Mutating a minibinder against methionine sulfoxide reductase MsrA

The binder covers a surface of peptide methionine sulfoxide reductase MsrA where helices expose hydrophobic side chains among charged residues and polar loops. It is a 65-residue helical minibinder. All structures and binding outcomes described here come from computational prediction, not from measurement.

Target sequence: MIIGGIIFTDVTMELFEKLRNEGYEVTTFAAGSFWIAEAIFRRVQGVVATAVGYMGGELEYPTYEEVSVGDTGHVEVVQIVYDPKVVPYGKLLELFWELHNPTAPDEKGEKVPGQYGSVIFYHNEDQKSLAILSKKEIESSGKFRKDIITEIRPATRFFRAKEYHQQYFEKTASGGHIIK

Starting binder sequence: PPLPEPRRSRIPDVERLLHTRSPAEVMQIVYETDDSALAQSLAFGLFFLAEGFTVDEIIRMLRGE

Co-folded model of the target and the binder:
């Protein structure tokens, strides 16, 4: 993730304060495959940077292989830096609901979400409030036949995935040609 | 392969559905299917169709070719 010419490998409180002082905001979504989620969010005007990685579990410095087992508590995430004057958080939430199915599998709602879990990780109280309202609105919309299982949780430490995973579709031969 | 195996096996279904169904019908399938890989690949397809990409381009992206 590059902001103002600086490459960021980990997210800290100092980074969040610097981004806020520059007028940018950060949020983190888990909506299935982070390759797909990143490709979509990078097309949004006002999204200025993205990175993919892991969040939500106790294991530090997890590998893709460890997360893929599904027992670490980590989910695949896209972390998004955006200009709220160009794209408000509410618009990012609308896209979040449209890019995956946020309901439980048919029977047995007891399984803990694994690698591809649905989670909104908020970075401040405004994001928390808007995420909660957004979930209530989508639950009442009649769009889904099953319960929305999306968790709304505070952001925790972001573990950046290896460079191979970053901007994956833009780096493949077909994706790079098509997307530019 | 650049995509997880379950998603690769569903690419023929994604291609067929994007060619034969309206965007509203495809979005309904996204919300109804228990197959998370199918749902997300269809949502990807709908998003990039709206961006002006062709089904063939979308399928090539999903295949990682």
């Amino acid at each position: 993730m590059i902001i103002g010419g600086i490459i960021f490998t980990d997210v800290t409180m100092e980074l969040f304060e610097k981004l806020r002082n520059e007028g940018y905001e950060v949020t983190t979504f888990a909506a299935g495959s982070f390759w797909i989620a990143e490709a979509i969010f990078r097309r949004v005007q006002g999204v200025v940077a993205t990175a993919v990685g892991y969040m939500g579990g106790e294991l530090e410095y997890p590998t893709y292989e460890e997360v893929s087992v599904g027992d670490t508590g980590h989910v695949e995430v896209v972390q998004i830096v955006y200009d709220p004057k160009v794209v408000p958080y509410g618009k990012l939430l609308e896209l979040f609901w449209e890019l995956h199915n946020p309901t439980a599998p048919d029977e047995k709602g007891e399984k803990v979400p694994g690698q591809y879990g649905s989670v909104i990780f908020y970075h401040n109280e405004d994001q928390k409030s808007l995420a909660i309202l957004s979930k209530k609105e989508i639950e009442s919309s009649g769009k889904f036949r099953k319960d929305i299982i999306t968790e709304i949780r505070p952001a925790t430490r972001f573990f950046r995935a290896k460079e191979y995973h970053q901007q994956y579709f833009e780096k493949t031969a077909s994706g790079g040609h098509i997307i530019k | 392969p650049p995509l997880p195996e379950p998603r690769r096996s569903r690419i023929p279904d994604v291609e067929r559905l994007l060619h034969t169904r309206s965007p509203a019908e495809v979005m309904q399938i996204v919300y109804e299917t228990d197959d998370s890989a199918l749902a997300q690949s269809l949502a990807f397809g709908l998003f990039f169709l709206a961006e002006g990409f062709t089904v063939d381009e979308i399928i090539r992206m999903l295949r990682g070719e």

Each variant is compared with the parent sequence, the best design up to that point.

Variant 1. With E32D and Q40Y, predicted affinity is far lower. Binder E32 only grazes the target, whereas Q40, in helix 3, hydrogen-bonds to the backbone of target A31 and S33 and lies against G32 and I36. Tyrosine may be too bulky here, but the variant cannot be placed reliably, so its contacts are unknown.

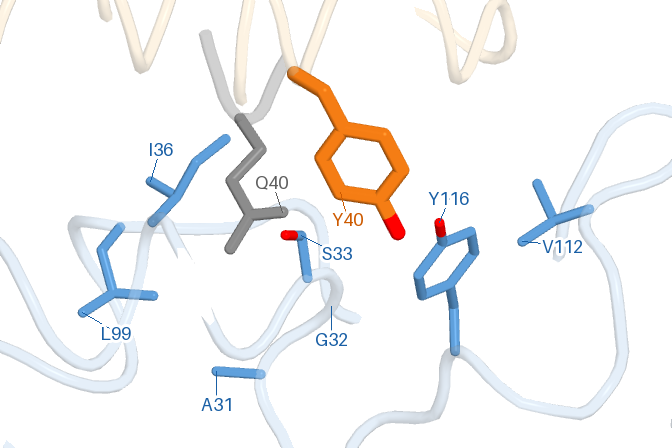
Binder Q40Y near target A31, S33 and I36, with the old side chain gray, the new one orange and target residues blue. Throughout, dashed lines are the polar contacts of just the one model drawn; only those that persist from model to model count as bonds in the text.

Variant 2. V30Q and F47W reduce predicted binding. In helix 2, binder Q30 adds a hydrogen bond to the backbone of target E98. In helix 3, W47 keeps the phenylalanine's contacts with target I40 and L95 but loses R43. Binder M27 and Y31 also lose their links to target E98 and W97, so the larger side chains may unsettle their neighbors.

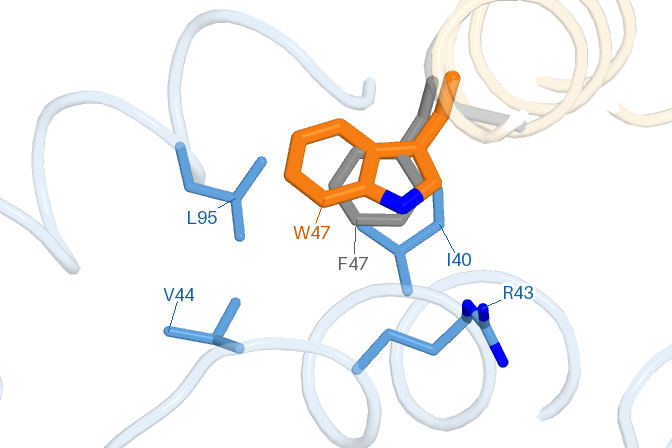
Binder F47W with target I40, R43 and L95.

Variant 3. Y31R with Q40A is predicted to be very damaging. In helix 2, binder R31 still touches target K143 and F144, but loses the tyrosine's contact with P102 and its hydrogen bond to the W97 backbone. Binder A40 retains only target I36, and the binder shifts position. Losing the glutamine's hydrogen bonds is a plausible cause, though neither mutation is tested alone.

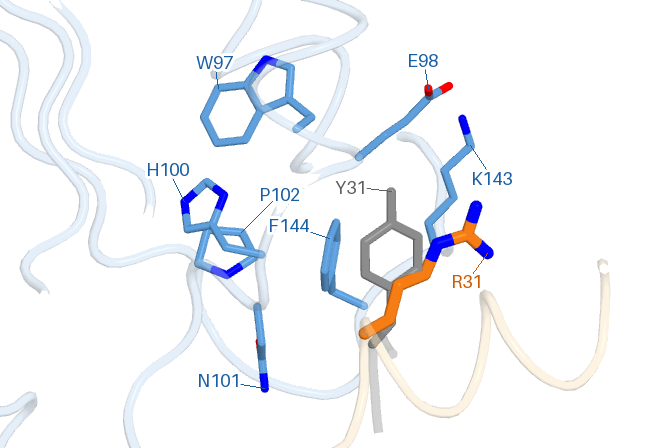
Binder Y31R with target W97, P102, K143 and F144.

Variant 4. Q40W and F44V make the modelled interface deteriorate sharply. In the parent, binder F44 rests on target I36 and F169, one helical turn from Q40. No dependable binding arrangement emerges for the variant. Crowding at position 40 and lost hydrophobic coverage at 44 could both contribute.

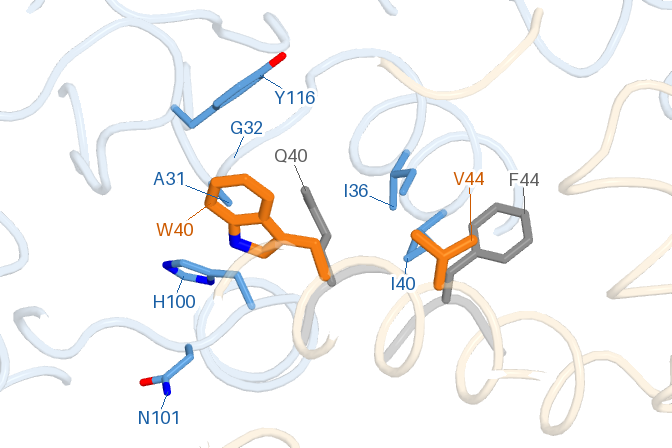
Binder Q40W and F44V, laid onto the parent's pose, near target A31, G32, I36 and I40.

Variant 5. For Q28S with A39K, predicted binding is greatly reduced. Binder position 28, in helix 2, has no persistent target contact before or after. In helix 3, K39 presses against target N101, which alanine hardly reaches. The binder moves, and its V30 loses a backbone hydrogen bond to N101, suggesting that helix 2 is seated less well.

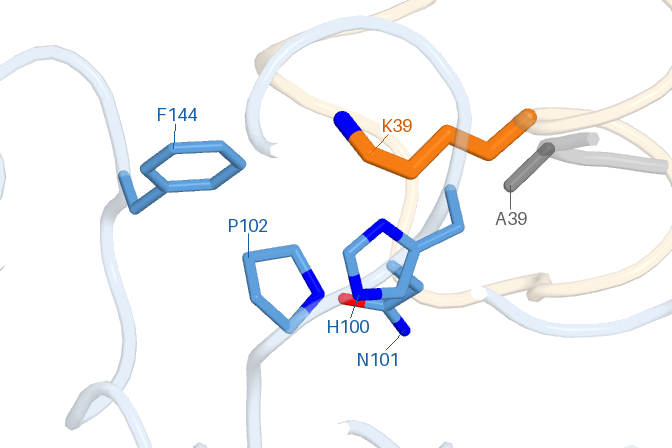
Binder A39K beside target H100, N101 and P102.

Variant 6. A43R and M61G give much lower predicted affinity. Binder A43, in helix 3, sits against target L99; arginine keeps this contact and adds a salt bridge and hydrogen bond to E98. In helix 4, glycine gives up the methionine's packing against target I178 and I179, while binder F47 loses target L95. The new polar contacts apparently cannot offset the lost hydrophobic ones.

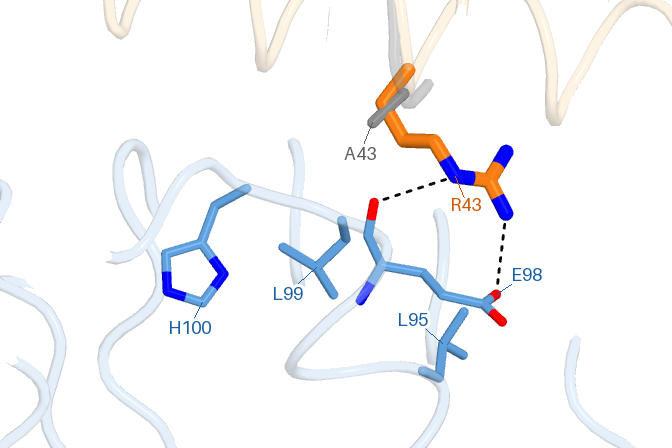
Binder A43R with target L95, E98 and L99.

Variant 7. With Q28M and E57F, the modelled interface deteriorates severely. Binder E57, in helix 4, touches target I178, but neither F57 nor M28 finds a lasting partner. As in variant 5, the binder shifts and helix 2 loses contacts with target W97 and E98. Both variants replace binder Q28, which might therefore matter indirectly, but the contacts do not settle the cause.

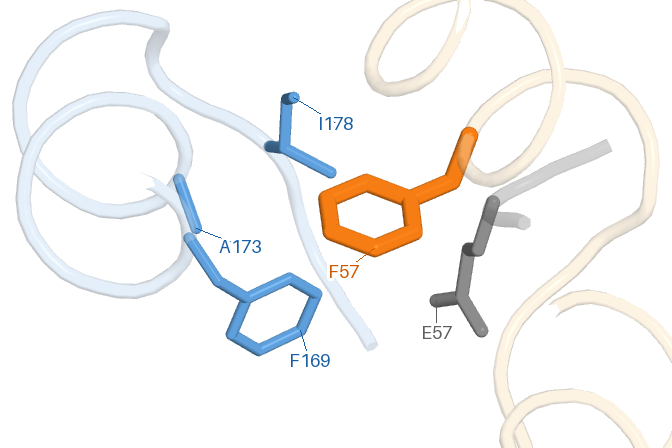
Binder E57F near target F169, A173 and I178.

Variant 8. M27R with Y31R is predicted to be advantageous, and both enter the parent sequence. Binder R27 preserves the methionine's packing against target E98 and adds a hydrogen bond to its backbone; a positive side chain may also suit this acidic neighbor. Binder R31 lies against target K143 and F144 despite the lysine's like charge, and keeps its backbone bond to N101. Since Y31R also appears in variant 3, Q40A becomes the likelier problem there.

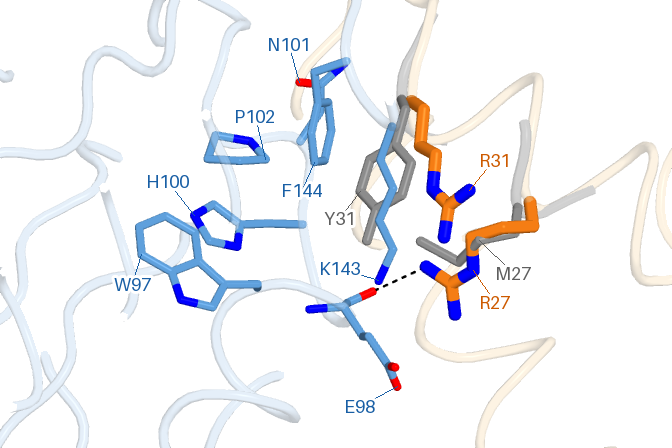
Binder M27R and Y31R with target E98, N101, K143 and F144.

Variant 9. L3P and E57Q leave predicted binding essentially unchanged, and the parent stays. In the binder's opening loop, position 3 trades target W35, Y164 and H165 for Y64. Binder Q57 touches target I178 as glutamate does, suggesting that this contact needs no charge.

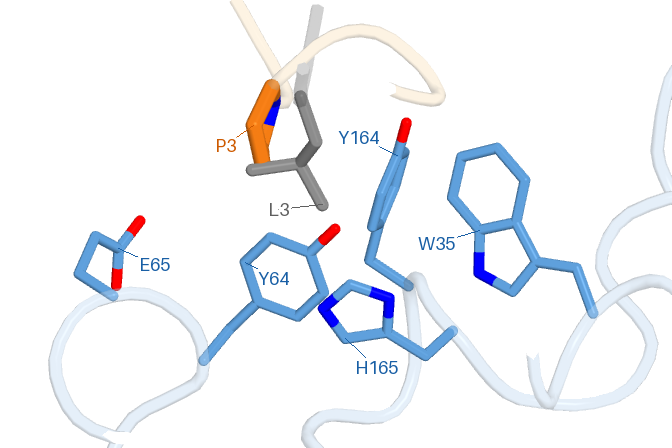
Binder L3P among target W35, Y64, Y164 and H165.

Variant 10. R8P and S41L are predicted to be tolerated, with no clear gain, and are not carried forward. Binder position 8, in helix 1, loses only a glancing contact with target Y168. In helix 3, L41 meets target I36 more fully than serine does, and binder R7 gains a salt bridge to target E107. Extra contacts need not bring a predicted benefit.

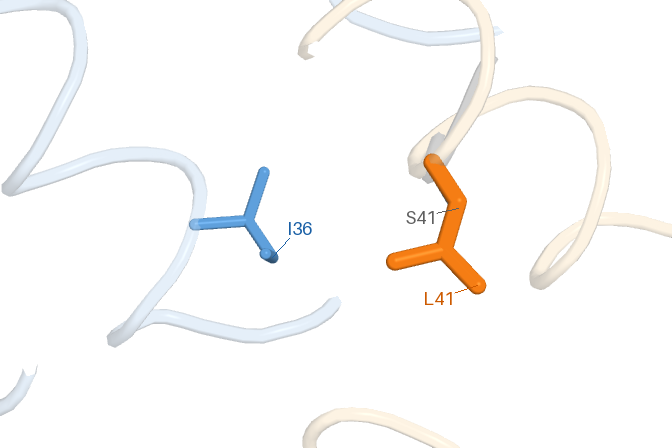
Binder S41L beside target I36.

Variant 11. With R7F and Q40N, predicted affinity is higher, and this becomes the parent sequence. In helix 1, binder R7 leans on target I36, while F7 also covers S33 and Y116. The shorter amide of binder N40 keeps the hydrogen bonds to the backbone of target A31 and S33 and adds one to that of L99. Aromatic packing, the added bond or both may explain the gain.

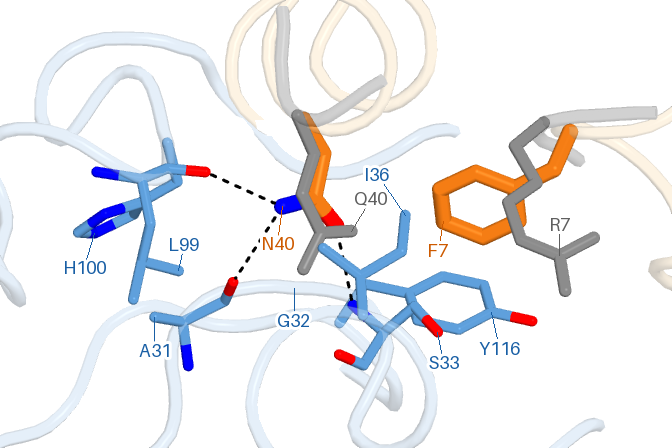
Binder R7F and Q40N with target A31, S33, I36, L99 and Y116.

Variant 12. After F53M and G64A, predicted binding is about the same, so the parent is retained. Both are binder loop positions. M53 keeps the phenylalanine's contact with target I178 but loses H177, while binder A64 meets target Y168 more closely than glycine does. These small changes may cancel or simply matter little.

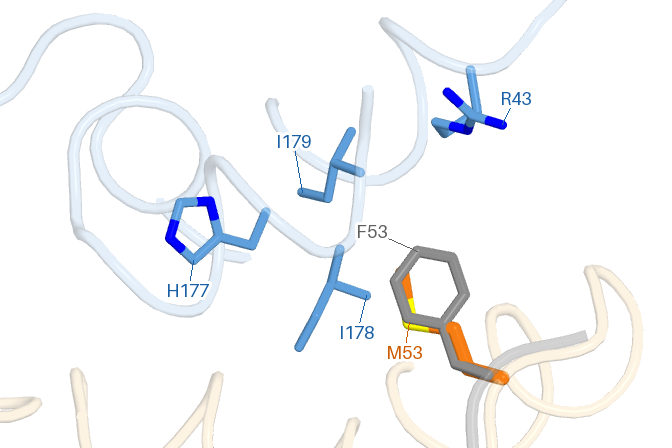
Binder F53M near target H177, I178 and I179.

Variant 13. A43V together with F44Y is predicted to be highly damaging. Binder V43 touches target E98 as well as L99, and Y44 keeps target I36 and F169. However, binder F47 loses target L95, as in variant 6, and binder M61 loses target F169. A branched side chain may prop helix 3 away, or the tyrosine hydroxyl may fit poorly among nonpolar residues.

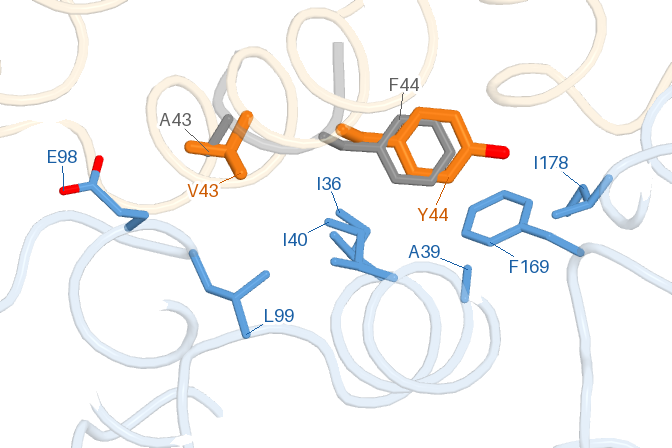
Binder A43V and F44Y with target I36, E98, L99 and F169.

Variant 14. A43W and E51H strongly reduce predicted binding. Binder W43 spreads over target E98 and L99, while binder R27 loses E98 and F47 again loses target L95. Further along helix 3, H51 lacks the glutamate's salt bridge to target R43. Every enlargement of binder A43 coincides with the same lost L95 contact, which suggests crowding, although each comes with a second mutation.

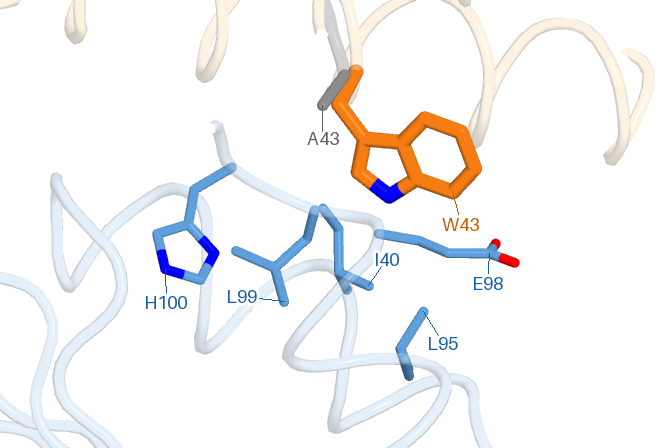
Binder A43W with target L95, E98 and L99.

Variant 15. With N40Q and E65Q, predicted binding is roughly unchanged, and the parent stands. Binder Q40 bonds to the backbone of target A31 and S33 but not L99. The terminal Q65 loses the backbone hydrogen bonds to target S174, while binder E57 gains a salt bridge to target K180. Either amide seems acceptable at position 40, which hints, without isolating it, that F7 contributes to the gain in variant 11.

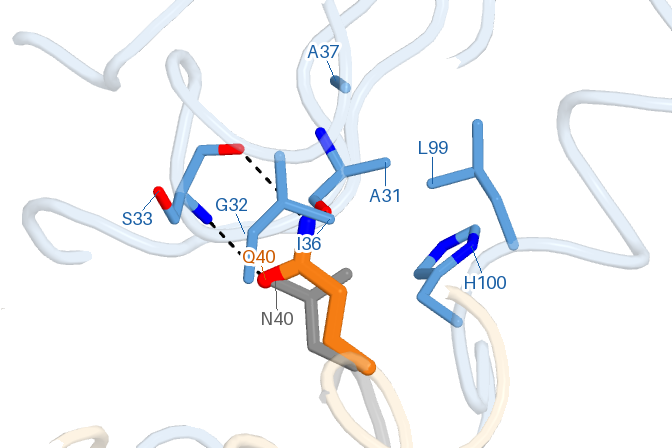
Binder N40Q with target A31, G32, S33, I36 and L99.

The best design is variant 11, carrying R7F, M27R, Y31R and Q40N. Its interface is modelled with confidence, and its predicted binding is greatly improved over the start.

Final binder sequence: PPLPEPFRSRIPDVERLLHTRSPAEVRQIVRETDDSALANSLAFGLFFLAEGFTVDEIIRMLRGE

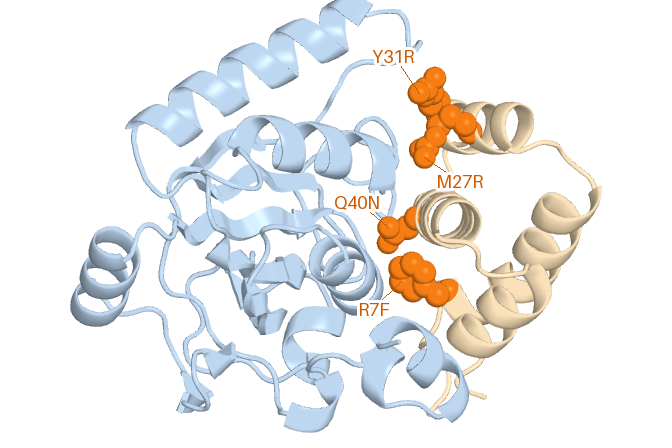
The final complex, with the target pale blue, the binder pale orange and side chains that differ from the start as orange spheres.

Against this surface, the predictions favor a closely seated helix 3. They prefer an amide, asparagine or glutamine, at binder position 40 to bond with the backbone of target A31 and S33, and a small alanine at 43 against target L99. Binder F44, F47 and F48 supply aromatic cover for target I36, A39, I40, L95 and F169, while acidic binder E51 pairs with target R43.

Around this core, the favored combination puts binder F7 against target I36 and Y116, and arginines at binder positions 27 and 31 against target E98 and F144, respectively. It preserves the binder's backbone hydrogen bonds to target N101 and keeps hydrophobic side chains at binder positions 53 and 61 over target I178. Binder positions 3, 8, 41, 64 and 65 appear more permissive.

Because the mutations come in pairs, individual cautions remain inferences. The predictions argue most consistently against alanine or large aromatics at binder position 40 and against added bulk at 43. They also suggest care in replacing binder Q28, F44, F47, E51 or M61, even when a variant gains contacts elsewhere.